Interviewer: What surface does the binder cover on its target, the FMN reductase (NADH) NtaB from Mycobacteriales?

Designer: Several strands and a loop, mixing hydrophobic and polar side chains. All structures and binding outcomes here are computed, not measured.

Interviewer: The target sequence is: MRRRPVRLGMAEHDTAQGAAAFESLVSLLDYPMFIVTTRAGDQQAGCLVGFSSQTSINPPRFLVGLSRRNRTFAVAAEATHLAVHVLPREELPVARLFGGETGDDTDKFAQCTWHAGPEGLPILDAAESWFVGRITHRFDVGDHVGHLLEPVAGSAPDELRELISFSDVRDVDPGHDA

The starting binder is: GENEEIEEIQKELDEMLEKYGDEMSDEMLMLYAFGGIYAVRGLRTKNPEAKKWFRALAEAALDELKEKVRELEAAR

Co-folded model of the target and the binder:
Amino acid sequence: MRRRPVRLGMAEHDTAQGAAAFESLVSLLDYPMFIVTTRAGDQQAGCLVGFSSQTSINPPRFLVGLSRRNRTFAVAAEATHLAVHVLPREELPVARLFGGETGDDTDKFAQCTWHAGPEGLPILDAAESWFVGRITHRFDVGDHVGHLLEPVAGSAPDELRELISFSDVRDVDPGHDA
Amino acid sequence: GENEEIEEIQKELDEMLEKYGDEMSDEMLMLYAFGGIYAVRGLRTKNPEAKKWFRALAEAALDELKEKVRELEAAR
Repeated sequence: MRRRPVRLGMAEHDTAQGAAAFESLVSLLDYPMFIVTTRAGDQQAGCLVGFSSQTSINPPRFLVGLSRRNRTFAVAAEATHLAVHVLPREELPVARLFGGETGDDTDKFAQCTWHAGPEGLPILDAAESWFVGRITHRFDVGDHVGHLLEPVAGSAPDELRELISFSDVRDVDPGHDA
Repeated sequence: GENEEIEEIQKELDEMLEKYGDEMSDEMLMLYAFGGIYAVRGLRTKNPEAKKWFRALAEAALDELKEKVRELEAAR
């Protein structure tokens, strides 16, 4: 027989416990992480992203959420395309570089190798797979802005290796950059 | 089957975006995007019960988006 606790004060207790339980749940979730880069004029930026998902198979479309507080969002607001990178697990230091707290995106690009790719976007050499997508729509999603992408170019290997996921970067500060 | 139903939902979502995307509110674009996510997950899952749930979620998002498009057109 299951007994119910006394409900007096449960709303305030449930809210505080609910918030703590949600935070614990989120810390247990695992999902793929990507590095997103972009360019507008002479400005380029990039960050580690977990807010992403494919939204259509045919035609192919992809959603990327960028935090409003991230400099990558500010550059993306003036950009036409984003590059989305998938890194193998052995390139975790590059993922940490783009997911870490930074004041200047120029420092990130000075600390890794990259080349100019389609639409002039910086493509990280560490990426085994990447695509460039045209930004077709933007919309608010809380503290992030969703960017709907139409893939227009890309590179993929014949075989996928073990990829970086949230569990690999869980110790990175999830602030405005994530 | 379920896959054909989900593919039709995805097609309708795409048609709505192509025709109305520049007029869609943030709410409408969210319905499009999440409907699309559910459709993709439904097509890719090997779990038949999850596939039914994803189809239902994608269909609900599409139905709500259609209602908002009708409201948009009625306000013209």

Swaps refer to the binder. What does D14W+L29S do?

Designer: Computed binding drops sharply, and no reliable pose emerges. In the parent sequence, D14 on helix 1 rests against target P59 and forms a salt bridge with R61, while L29 on helix 2 touches target H137 and F139. Tryptophan removes the charge and serine shrinks the hydrophobic surface, so either could be responsible.

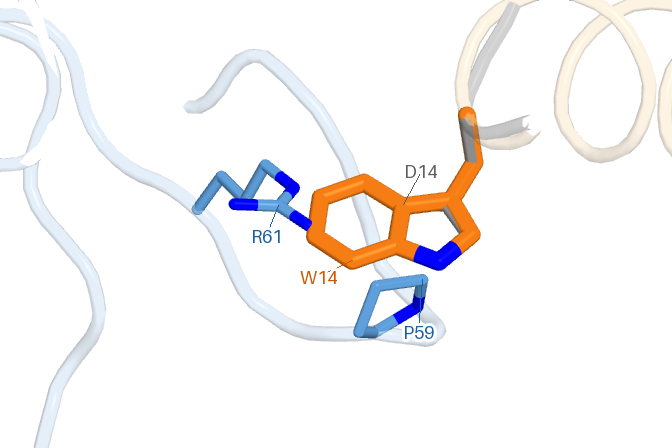
D14W laid onto the earlier pose near target P59 and R61, with the old side chain gray, the new one orange and target residues blue. These views use one predicted model apiece and draw its polar contacts as dashes; the text goes by what most predictions agree on, which may be fewer bonds.

Interviewer: And Q10H+D26S?

Designer: It ranks better and becomes the parent sequence. On helix 1, Q10 hydrogen-bonds to the backbone of target I57 and N58; histidine keeps the I57 bond and both touches and bonds to S56. On helix 2, serine replaces a negative charge near target D140 and bonds to that residue's backbone. Both changes plausibly help, although binder Y32 loses its hydrogen bond to target R61.

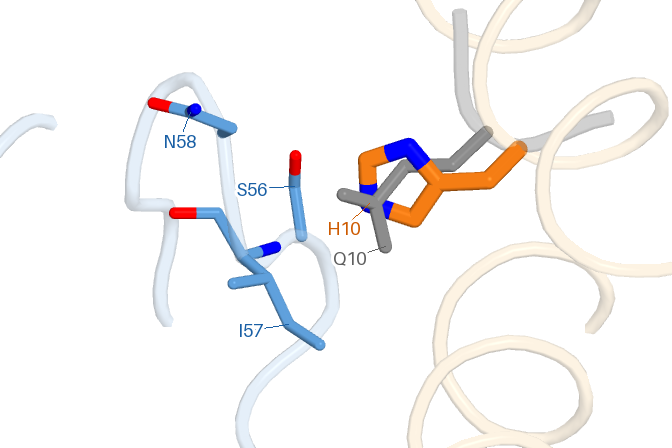
Q10H with target S56, I57 and N58.

Interviewer: What about L29V+M30I?

Designer: The pair is predicted to be very damaging, leaving the binder's placement uncertain. Both original residues lie against target F139, and L29 also meets H137. Side chains that branch close to the backbone may fit poorly here, and they suit helices less well.

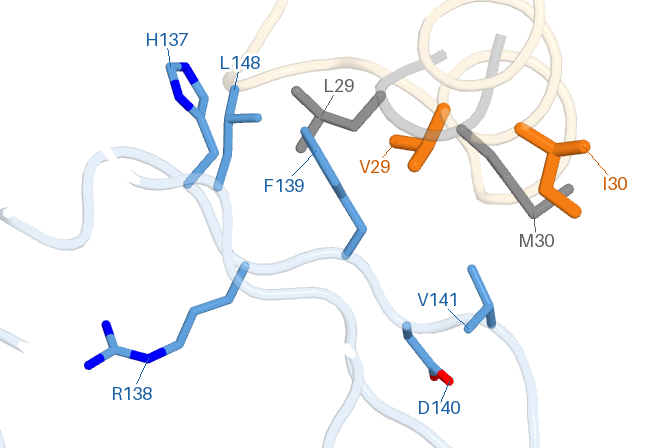
L29V+M30I with target H137, F139 and nearby residues.

Interviewer: How does G1S+D14N+E18D+K46D fare?

Designer: The modelled interaction gets stronger, and all four swaps carry forward. In the parent sequence, D14 now only touches target P59. Asparagine, which can both donate and accept hydrogen bonds, keeps that contact and bonds to target S56 and R61. The shorter D18 retains its salt bridge to R61, and binder Y32 regains its bond there. Loop positions 1 and 46 make no lasting target contact. The richer polar network may explain the gain, but no swap is isolated.

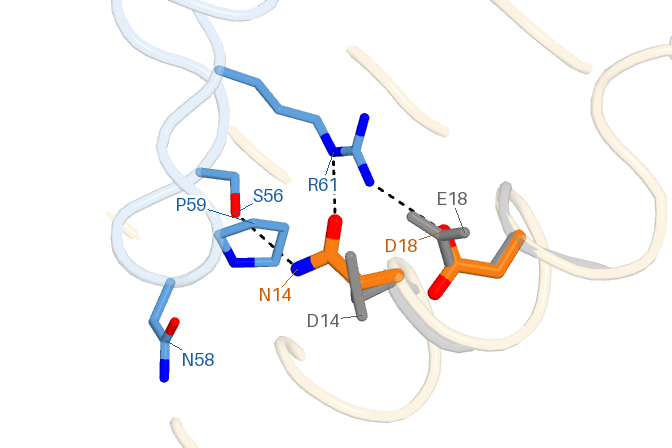
D14N+E18D with target S56, N58, P59 and R61.

Interviewer: What happens with L17N+L29F+A33S+V40L?

Designer: This mutant is predicted to bind far worse and has no dependable pose. Binder L17 normally meets target R61 and H137, L29 and A33 meet F139, and V40 covers T55 through I57. Two nonpolar contacts turn polar and two grow bulkier, so the cause is unresolved.

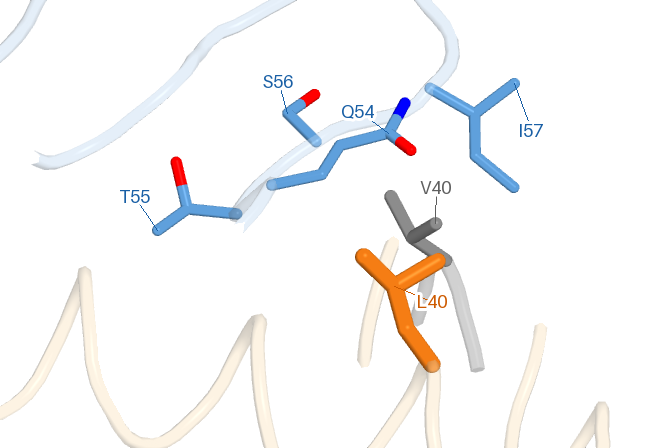
V40L with target Q54 through I57.

Interviewer: And H10Y+Y32Q?

Designer: Computed binding goes down steeply. The larger tyrosine at 10 only grazes the target's S56 to N58 stretch, losing histidine's hydrogen bonds. Glutamine at 32 gives up the ring packing and bond to target R61, and scarcely reaches L148.

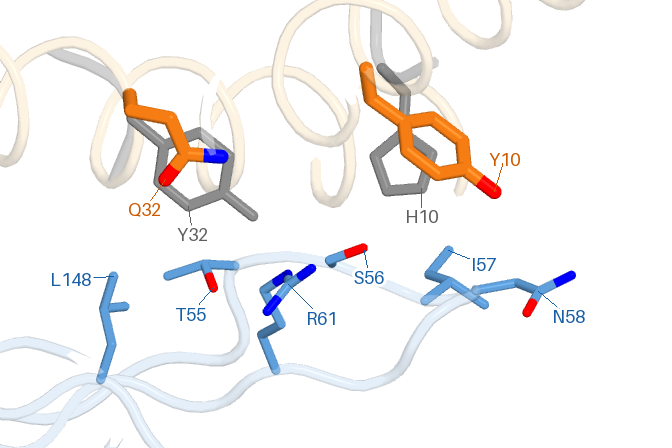
H10Y+Y32Q with target T55 through N58, R61 and L148.

Interviewer: What does A33V+R44L do?

Designer: It ranks far worse. Valine still touches target F139, as alanine does. Further along helix 2, leucine cannot make arginine's hydrogen bond to target Q54 and hardly contacts I57.

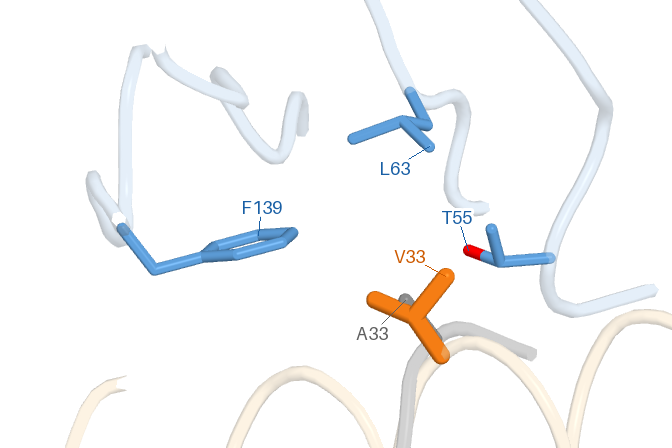
A33V with target T55, L63 and F139.

Interviewer: And D22N+A33V?

Designer: The modelled interaction gets weaker. Binder position 22 only brushes target H137 either way, while V33 adds a contact with target T55. Since both A33V mutants lose ground, I suspect crowding there. The milder loss here suggests that R44L carries its own cost.

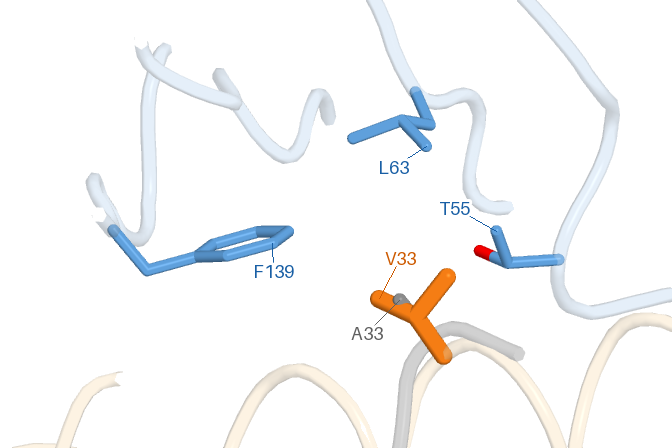
A33V with target T55, L63 and F139.

Interviewer: What about N14D+D22G+L29M+M30F?

Designer: Predicted binding falls a long way. Aspartate at 14 trades hydrogen bonds to target S56 and R61 for a salt bridge to R61, and binder Y32 loses its hold on that arginine. Phenylalanine at 30 contacts target V141 instead of F139. M29 preserves leucine's contacts and G22 stays peripheral, though glycine may loosen helix 1.

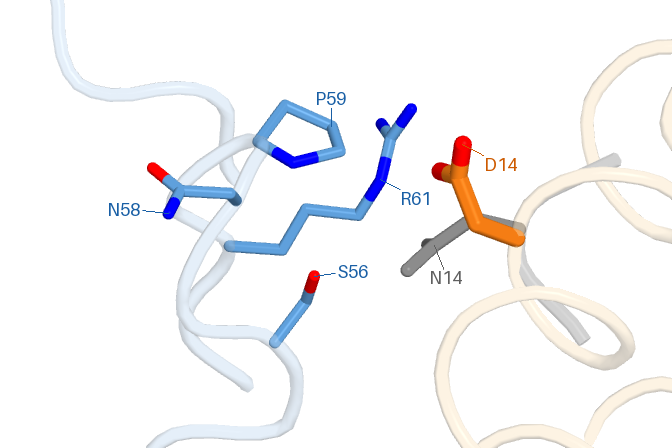
N14D with target S56, N58, P59 and R61.

Interviewer: How does A33N+V40Y come out?

Designer: It is predicted to be highly damaging, with no trustworthy pose. Small, nonpolar side chains facing target F139 and T55 through I57 become larger and more polar, which may keep helix 2 from settling onto the strands.

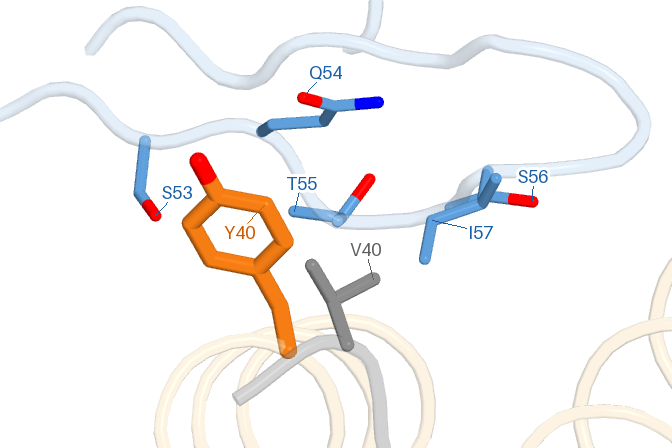
V40Y with target S53 through I57.

Interviewer: And H10L+L29F?

Designer: That mutant ranks worse. Leucine at 10 touches target S56 but cannot form histidine's hydrogen bonds. F29 still meets target H137 and F139, yet binder S26 loses contact with F139 and Y32 stops packing against R61. A new contact between binder V40 and target Q54 apparently does not compensate.

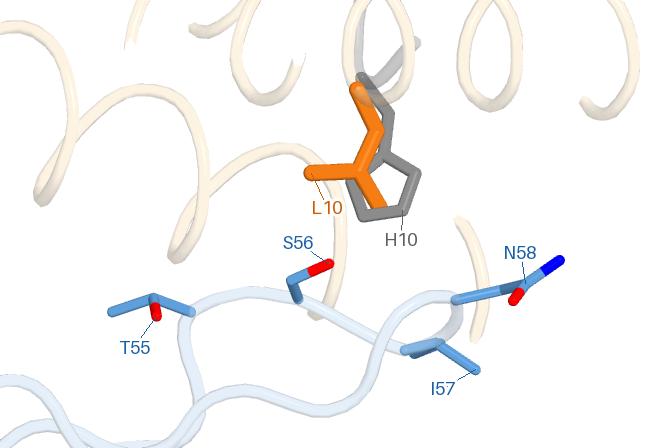
H10L with target T55 through N58.

Interviewer: What does H10K+L17I do?

Designer: Computed binding goes down. Lysine loses histidine's bonds and only skims target N58. Isoleucine at 17 keeps target H137 but no longer reaches R61, so helix 1 seems to loosen at both positions.

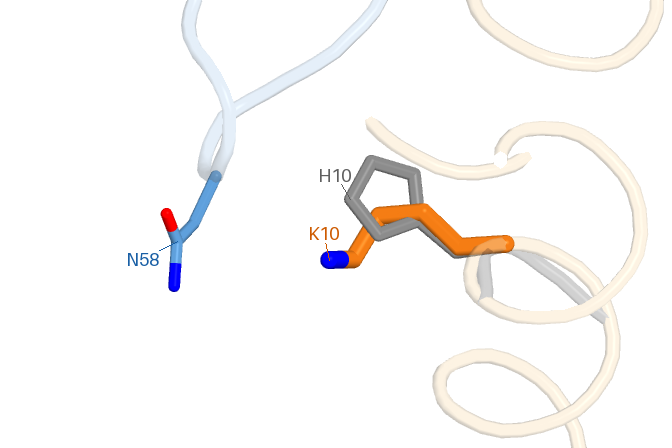
H10K near target N58, with the old binder laid onto the new pose.

Interviewer: And M30Q+I37S?

Designer: The pair is predicted to be tolerated, ranking about level, so the parent sequence stays. Glutamine keeps methionine's contact with target F139 and adds a bond to the D140 backbone. Serine exchanges isoleucine's packing against target S53 and T55 for a bond to S53. The new hydrogen bonds may offset the lost hydrophobic surface.

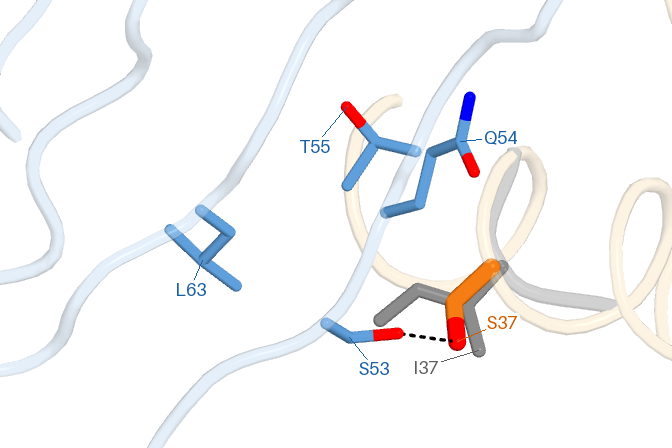
I37S with target S53, Q54, T55 and L63.

Interviewer: What about M30L+V40R?

Designer: It is predicted to bind much worse. L30 still lies against target F139. The long arginine at 40 keeps target I57 but abandons T55 and S56 and bonds to Q54, while binder R44 loses its own bond to Q54. The two arginines may compete.

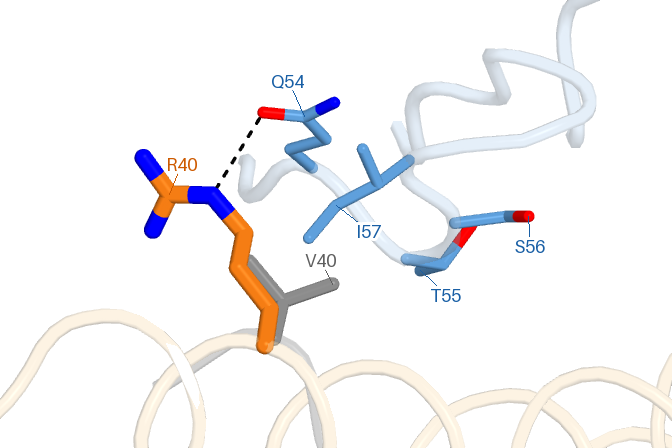
V40R with target Q54 through I57.

Interviewer: And Y38D+W53I?

Designer: Computed binding goes up, and both swaps are kept. Neither binder position, on helices 2 and 3 respectively, touches the target consistently before or after, so contacts do not explain the gain.

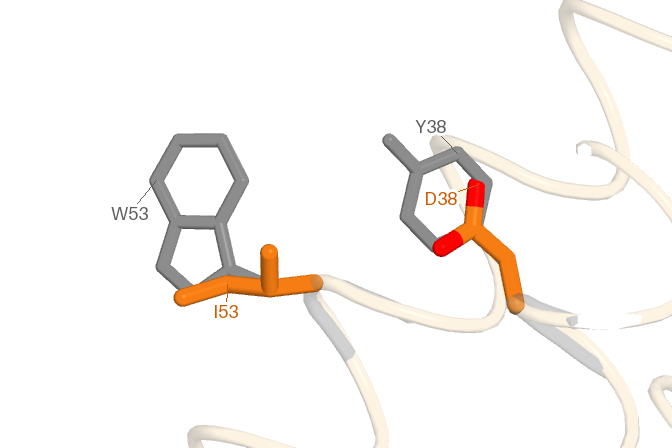
Y38D+W53I, with no target residue close enough to be drawn.

Interviewer: Which design is best overall?

Designer: That one, combining G1S+Q10H+D14N+E18D+D26S+Y38D+K46D+W53I. It ranks far better than the start, with a confidently predicted interface.

Its sequence is: SENEEIEEIHKELNEMLDKYGDEMSSEMLMLYAFGGIDAVRGLRTDNPEAKKIFRALAEAALDELKEKVRELEAAR

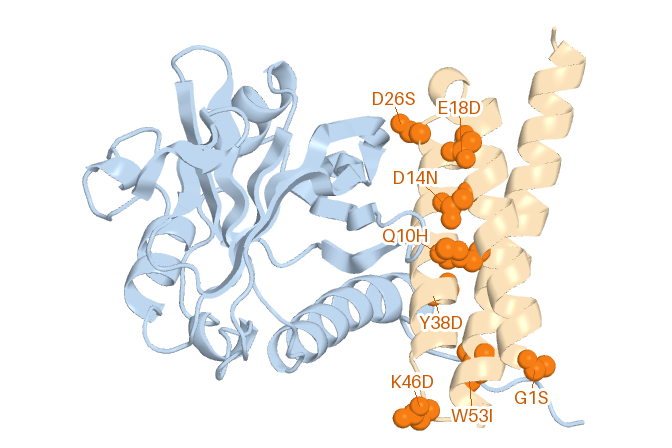
The final complex, target pale blue and binder pale orange, with side chains that differ from the start as orange spheres.

Interviewer: What does this target want from a binder?

Designer: Around target S56 through R61, the predictions favor a polar network: binder H10 and N14 for hydrogen bonds, an acid at 18, and Y32 against R61. Over target H137, F139 and L148, they favor leucines at binder 17 and 29, with a small alanine at 33. A neutral serine at 26 suits target D140. Compact V40 and L43 cover target I57, and R44 bonds to Q54. Binder positions 30 and 37 can accept polar residues that make hydrogen bonds, at least as a pair.

Because the swaps come in groups, these preferences are inferences. The predictions argue against enlarging binder 33 or 40, replacing H10 or L29, or giving up the bonds to target R61 and Q54.